# Designing a minibinder against a bacterial PAS domain protein

Target sequence: MVVVNEDMIITLVNPAFCAMFKTTKDQLLYKHARDLLGNVKNFQMAWEQNRVFKSREKQYPKYDLYVRKVIFPIKDEGLLVACIMVDLSHEWHQRNEMPRIKREIIEQVNEVVNKKMHVAQQIAGLLGETTAETKVSLLKLREMLEQETM

Starting binder: GDGDGGVEIFSFNPDLVEPDEQELAERAAMALPPTPANMARLEALAEKTDAKLQEATELLGVLPPREVAKTVVYLGVRYVRMARQLQRWDALQ

Folding the sequences together gives this model.
């Protein structure tokens, strides 16, 4: 996770973000997010619109990263924007190889989806008594995955 | 790249999520004076929430993005509130 202020200056990072970009907190704090991440229009728009932005996958070739981002405002004692990144680098490399490898990956992805569905159920169990909306969404997900089962 | 047309935009208010026992403990810890023991406790709570956040973040690659994204946002807000309190306490030293 990386957090910026209204001027797009990095004010907070967590260890997972530092590990992903192979750097330290001290190298990132109080620098402009553009210097690391490039275009910050979605950060500015999330801040201005007070809405969640789920961007499509992005590459950071310098860091061998292929990620999906969730960008969201935090309005508490100041206006901040946070960005959380999902590392999809392994899945991206698999997708871009030969067609035969694609079919093998589809079978392995079905196995990974089943395992990650168990993790989703664990997280819903930890948070599931906290929001009805989350419970409904997980029930919809389970129903969708059951319909895809052959 | 980060192209146009691939962005999903939605409204979500994480403050409407009913807090569990752990979030209530986080709020209570943030309200205490900045003693070394209280700072260490808040750091431990922040680490626990960061661990849950990492687990939820991994699911963004597999599950319907909006509902997982809401879970990620909720845990992210909890983590940032604790981390900012720790920054404020550190600045008082």
């Amino acid at each position: 996770m990386v957090v910026v202020n209204e001027d797009m200056i990095i004010t907070l990072v967590n260890p997972a973000f530092c590990a992903m970009f192979k750097t330290t907190k001290d190298q990132l704090l109080y620098k402009h997010a553009r210097d690391l991440l490039g275009n910050v229009k979605n950060f500015q728009m999330a801040w201005e619109q007070n809405r969640v932005f789920k961007s499509r996958e992005k590459q950071y070739p310098k860091y061998d990263l292929y990620v999906r981002k969730v960008i969201f405002p935090i309005k508490d004692e100041g206006l901040l924007v946070a960005c959380i990144m999902v590392d999809l680098s392994h899945e991206w490399h698999q997708r871009n190889e030969m067609p035969r490898i694609k079919r093998e990956i589809i079978e392995q992805v079905n196995e990974v989806v089943n395992k990650k569905m168990h993790v989703a159920q664990q997280i819903a169990g930890l948070l599931g008594e906290t929001t009805a909306e989350t419970k409904v969404s997980l029930l919809k997900l389970r129903e969708m995955l059951e319909q895809e089962t052959m | 790249g980060d192209g146009d047309g691939g962005v999903e935009i939605f409204s979500f208010n994480p403050d409407l999520v009913e807090p569990d026992e752990q979030e209530l403990a986080e709020r209570a810890a943030m309200a205490l004076p900045p003693t070394p023991a209280n700072m260490a406790r808040l750091e431990a709570l922040a680490e626990k929430t960061d661990a849950k956040l990492q687990e939820a973040t991994e699911l963004l690659g597999v599950l319907p993005p909006r509902e997982v994204a809401k879970t990620v946002v909720y845990l992210g807000v909890r983590y940032v509130r604790m981390a900012r309190q720790l920054q404020r306490w550190d600045a008082l030293q």

All structures and binding outcomes here are computed predictions, and none comes from an experiment.

## 1. What does K70M + V80R do in the binder's third helix?

Predicted binding is sharply reduced from the starting design, which remains the parent. Binder Lys70 has no stable contact to lose, but Val80 rests against target Met1, Val3 and Ile74. A charged arginine plausibly suits that nonpolar patch poorly, though the variant cannot be docked reliably enough to tell.

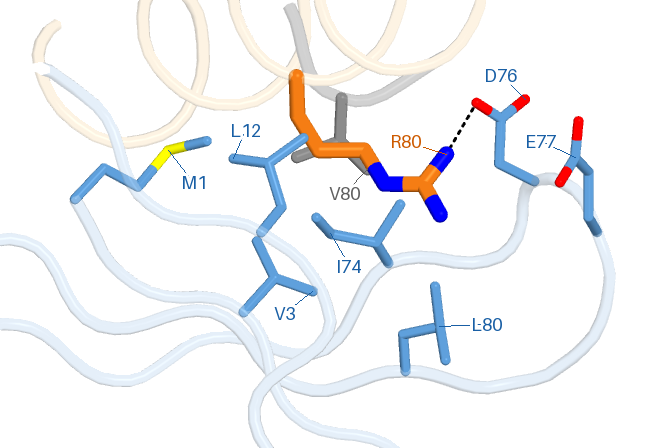
V80R near target Met1, Val3 and Ile74, with the old side chain gray, the new one orange and target residues blue. Each close-up shows one of several predicted models, with close polar atoms joined by dashes; a bond that most other predictions lack is treated as absent in the text.

## 2. How does E58Y + P65W + G76W fare, with aromatics in the second helix, a loop and the third helix?

The variant ranks far lower and is dropped. In the parent, all three positions only graze the target, with Gly76 facing target Met1, Phe72 and Ile84. Tryptophan may not fit where glycine does, but no trustworthy binding arrangement emerges to single out a cause.

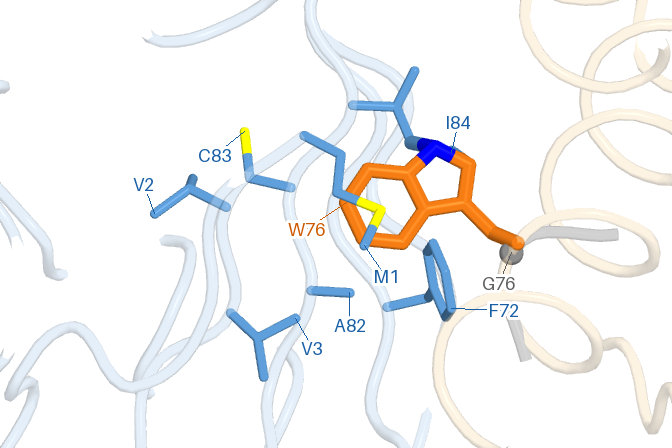
G76W beside target Met1, Phe72 and Ile84.

## 3. What follows from V7R + E8M + F12E, in and around the binder's strand?

Predicted affinity falls steeply, so the parent stays. Binder Val7 originally lies against target Phe53 and Ser55, while Glu8 pairs backbone to backbone with target Lys54. Now Arg7 takes that pairing, Met8 hardly touches the target, and Glu12 meets target Pro73. Binder Ile9 also loses its hydrogen bond to target Arg51, suggesting that the strand has slipped out of register.

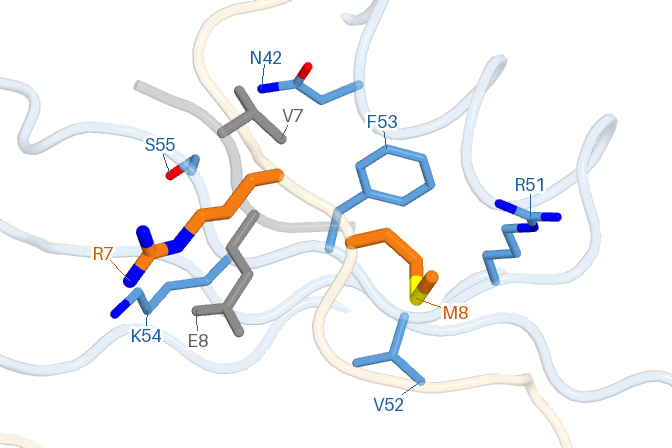
V7R + E8M near target Val52, Phe53 and Lys54.

## 4. How does A83T + R84Y + Q87S affect the third helix?

This variant ranks lower than the parent and is set aside. Thr83 keeps alanine's contact with target Leu12. Tyr84 retains target Leu80, reaches Leu12 and Glu77, and hydrogen bonds to Thr11. Ser87, however, loses glutamine's bond to the target's Thr11 backbone, probably because it is too short. That loss or the binder's shifted position may outweigh the gains.

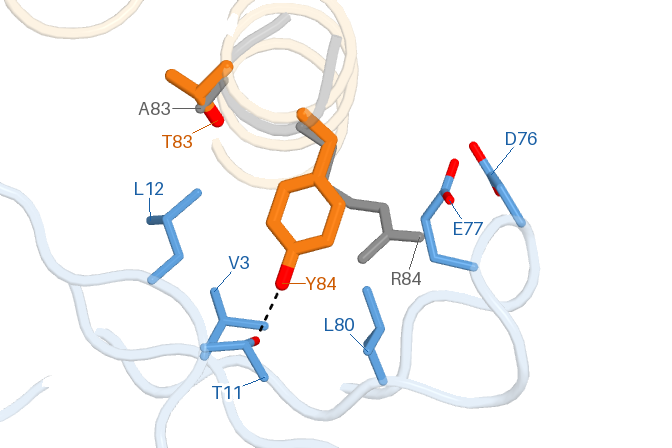
R84Y + A83T near target Thr11, Leu12, Glu77 and Leu80.

## 5. What comes of I9S + E55L, in the strand and second helix?

Predicted binding is improved, and this variant becomes the parent. Ser9 keeps isoleucine's backbone bond to target Arg51 and its contact with Phe53, while its hydroxyl adds a hydrogen bond to Arg51. Where Glu55 only brushes target Ile123, Leu55 settles against Leu127. The binder also moves, bringing its Glu18, Lys52 and Tyr74 onto target Gln121, Gly128 and Ala120, respectively. Either substitution could account for the gain.

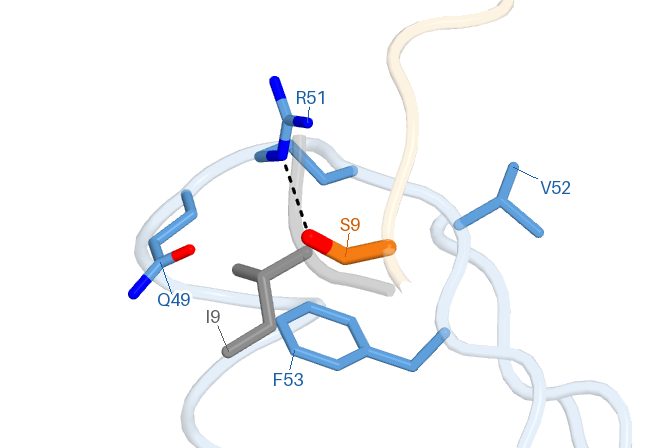
I9S beside target Arg51 and Phe53.

## 6. What happens with G3D + K52L, in the N-terminal loop and second helix?

Predicted affinity falls, and neither substitution is kept. Position 3 makes no lasting contact as glycine or aspartate. Leu52 gives up lysine's contact with target Gly128, and the repositioned binder also lets go of target Gln121, Ile123 and Leu127. Lysine may help hold that arrangement together.

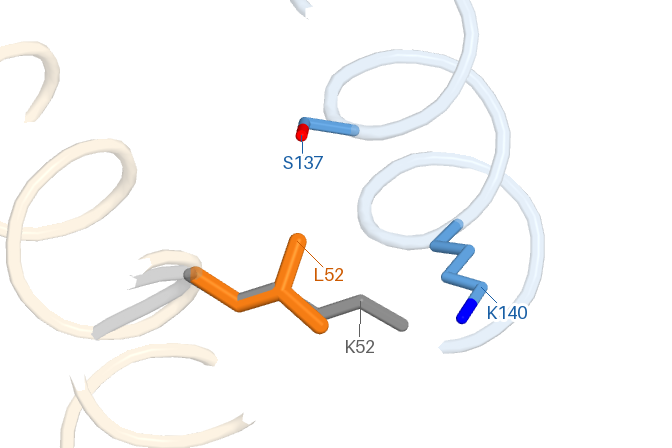
K52L near target Ser137 and Lys140, with the old binder overlaid on the new pose.

## 7. Where does G1M + T57R + R84H rank, changing the N-terminus and the second and third helices?

It ranks below the parent, which is retained. Residue 1 stays clear of the target. Arg57 preserves threonine's contacts with target Ile84 and Val86 and adds a bond to the Met85 backbone. His84 trades arginine's salt bridge with target Asp76 for a hydrogen bond and loses target Leu80. A shorter, mostly neutral side chain may serve this acidic edge less well.

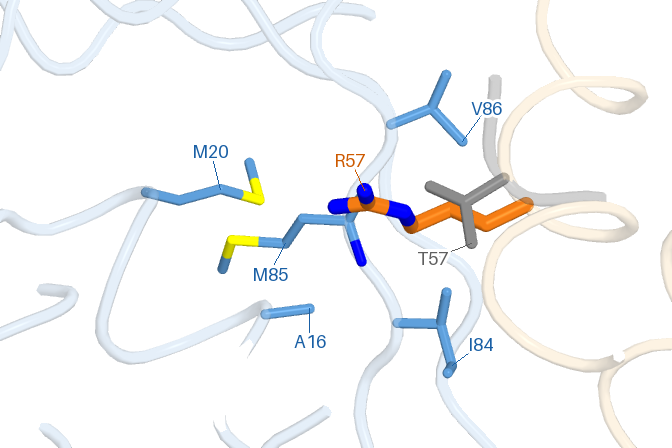
T57R beside target Ile84, Met85 and Val86.

## 8. What is the effect of K52E + Y74F, in the second and third helices?

Predicted binding is reduced, leaving the parent in place. The charge-reversed Glu52 leaves target Gly128 and only skims Val119 and Gln122. Phe74, lacking tyrosine's hydroxyl, moves from target Ala120 and Ala124 to Leu126. As with K52L, contacts with target Gln121 and Leu127 vanish, consistent with a role for Lys52, although neither variant isolates it.

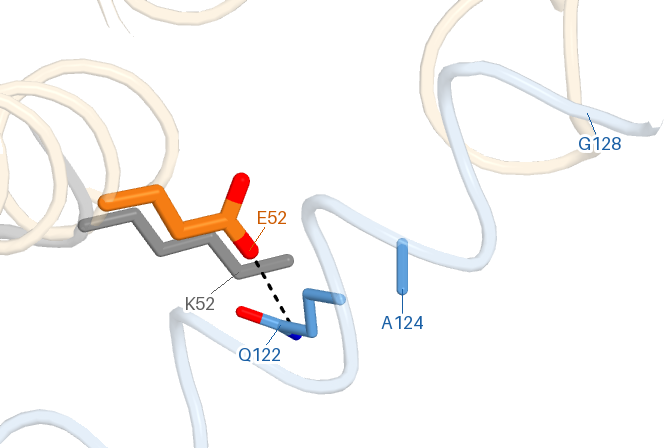
K52E near target Gln122, Ala124 and Gly128.

## 9. How do the loop substitutions V7F + P64S perform?

Together they rank lower and are discarded. Phe7 extends valine's contact with target Phe53 to Asn42, Lys54, Ser55 and Ile71. Ser64 keeps proline's backbone bond to target Lys54 and adds another through its side chain. Yet the binder shifts away from target Gln121, Leu127 and Gly128, so the local gains may come at a cost elsewhere.

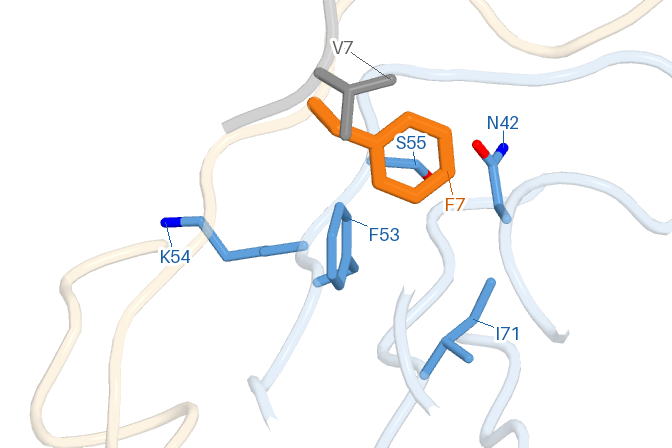
V7F among target Asn42, Phe53, Ser55 and Ile71.

## 10. What does G5E + N13D + V80F bring to the loops and third helix?

Predicted affinity rises, making this the new parent. Glu5 just reaches target Arg56, and position 13 still has no stable contact. Where Val80 touches target Met1 and Ile74, Phe80 spreads across Val3, Leu12, Ile74, Asp76 and Leu80. Binder Arg81 gains a salt bridge to target Asp76, and Arg84 gains hydrogen bonds to target Thr11, while some contacts lapse, including binder Leu60's bond to target Arg68. Fuller coverage of the nonpolar patch is a likely explanation, though V80F is never tested alone.

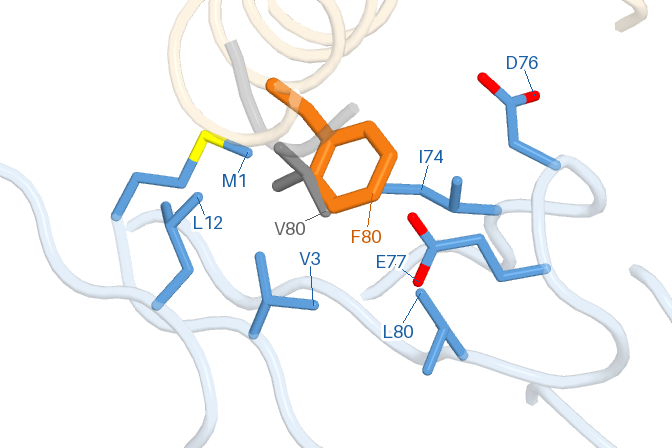
V80F among target Val3, Leu12, Ile74 and Leu80.

## 11. What results from L16F + L53F + V72L, enlarging side chains in a loop and the second and third helices?

Predicted binding is reduced, and the parent stands. Position 16 stays out of the interface, while Phe53 and Leu72 both meet target Ile84, as their predecessors do. The extra bulk may displace the binder, whose Gln54, Thr57 and Pro64 lose target Ala16, Ile84 and Lys54, respectively.

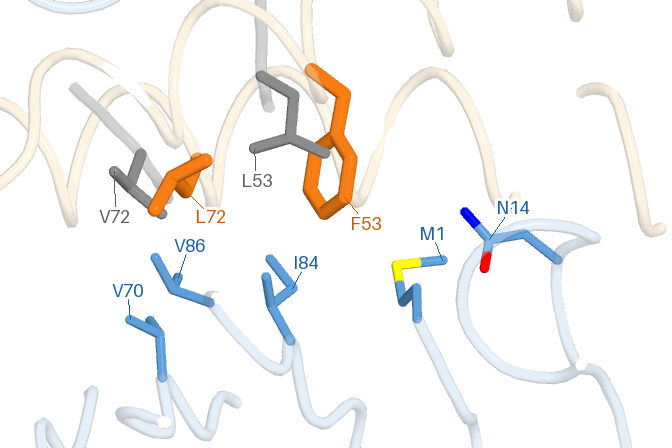
L53F + V72L around target Ile84.

## 12. How does S11D + V73A turn out, just after the strand and in the third helix?

The parent stays, as the variant ranks lower. Asp11 turns serine's hydrogen bond with target Arg51 into a salt bridge. Ala73 keeps target Phe72 but lacks valine's reach to Val52. Although binder Phe12 now touches target Val52, the smaller side chain may leave a gap that the new charge pair cannot offset.

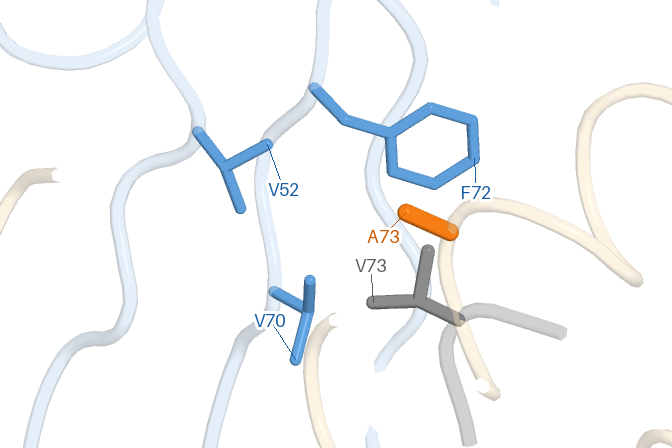
V73A near target Val52 and Phe72.

## 13. What changes with E18A + L55F + E67F, in a loop and the second and third helices?

Predicted affinity falls, and the variant is not carried forward. Position 18 has no stable contact before or after, Phe55 loses leucine's faint touch on target Lys102, and Phe67 only grazes target Leu141. The binder moves and its Pro64 loses the bond to target Lys54, but these sparse contacts give no clear cause.

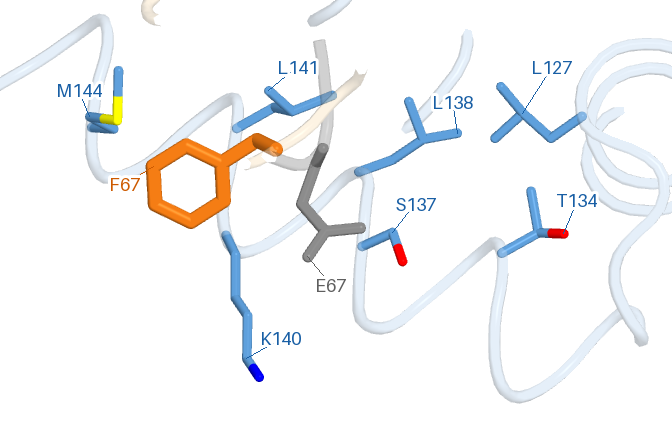
E67F near target Leu138, Leu141 and Met144.

## 14. What does D50L + L55E do in the second helix?

Predicted binding is reduced, so both substitutions are dropped. Leu50's side chain cannot replace aspartate's hydrogen bond to target Asn14. Glu55, the starting residue restored, loses the light contact with target Lys102. As the binder shifts, its Leu53 and Gln54 leave target Ile84 and Ala16, hinting that Asp50 helps anchor this helix.

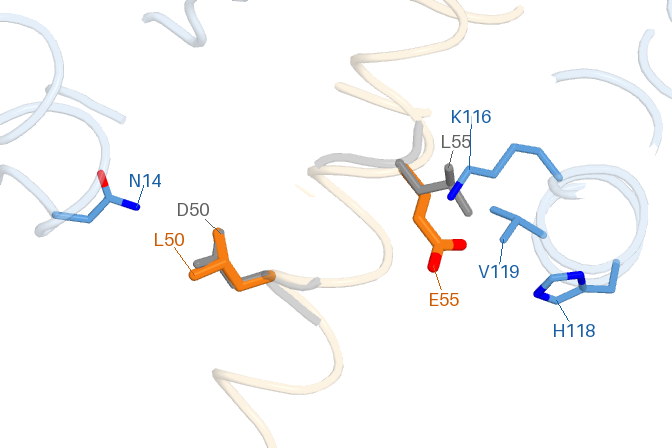
L55E + D50L with target Asn14, Lys116 and Val119, the old binder overlaid on the new pose.

## 15. How does D20H + R88Y fare, in a loop and the third helix?

It ranks far lower, and the parent is kept. Unlike aspartate, His20 reaches target Gly128 and Glu129, bonding to the Gly128 backbone. Tyr88 forfeits arginine's salt bridge to target Glu77, and in the shifted complex binder Arg81 loses its bridge to target Asp76. Releasing this acidic loop probably costs more than the new contacts repay.

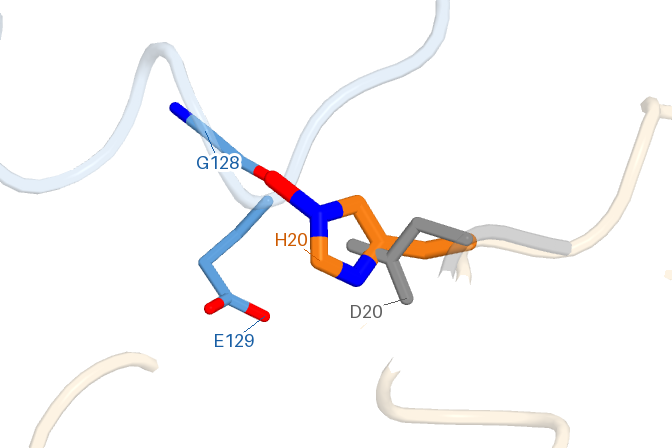
D20H beside target Gly128 and Glu129, with the old binder overlaid on the new pose.

## The best design and what the target wants

The best design is variant 10, carrying G5E + I9S + N13D + E55L + V80F. It ranks far higher than the start in predicted binding, and its interface is modelled with confidence.

Final binder: GDGDEGVESFSFDPDLVEPDEQELAERAAMALPPTPANMARLEALAEKTDAKLQLATELLGVLPPREVAKTVVYLGVRYFRMARQLQRWDALQ

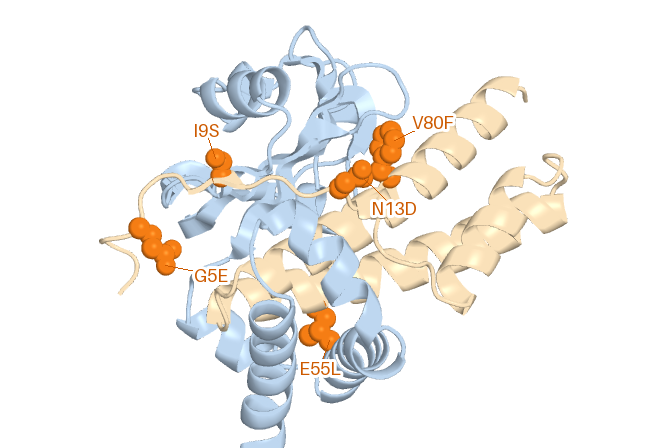
The final complex, with the target pale blue, the binder pale orange and side chains that differ from the start as orange spheres.

Since every variant combines substitutions, preferences at single positions are inferences. The predictions favor a binder strand whose Glu8 and Phe10 backbones pair with target Lys54 and Val52, with small hydroxyl side chains at 9 and 11 bonding to target Arg51.

On the target's nonpolar sheet, they favor a large aromatic at binder position 80, covering target Val3, Leu12, Ile74 and Leu80. Elsewhere, moderate size is preferred: binder Leu53, Thr57 and Val72 against target Ile84, and Val73 against target Val52 and Phe72.

Around the rim, they favor polar anchors with enough reach. Binder arginines at 81, 84 and 88 pair with target Asp76 and Glu77, Gln87 bonds to the target's Thr11 backbone, and Asp50 bonds to target Asn14.

The predictions argue against charge at 80, extra bulk at 7, 53, 72 or 76, trimming Val73, and removing those anchors. Contacts with the target's Ala120 to Gly128 stretch come and go and are absent from the final interface, so they are a poor exchange for the strand pairing or salt bridges.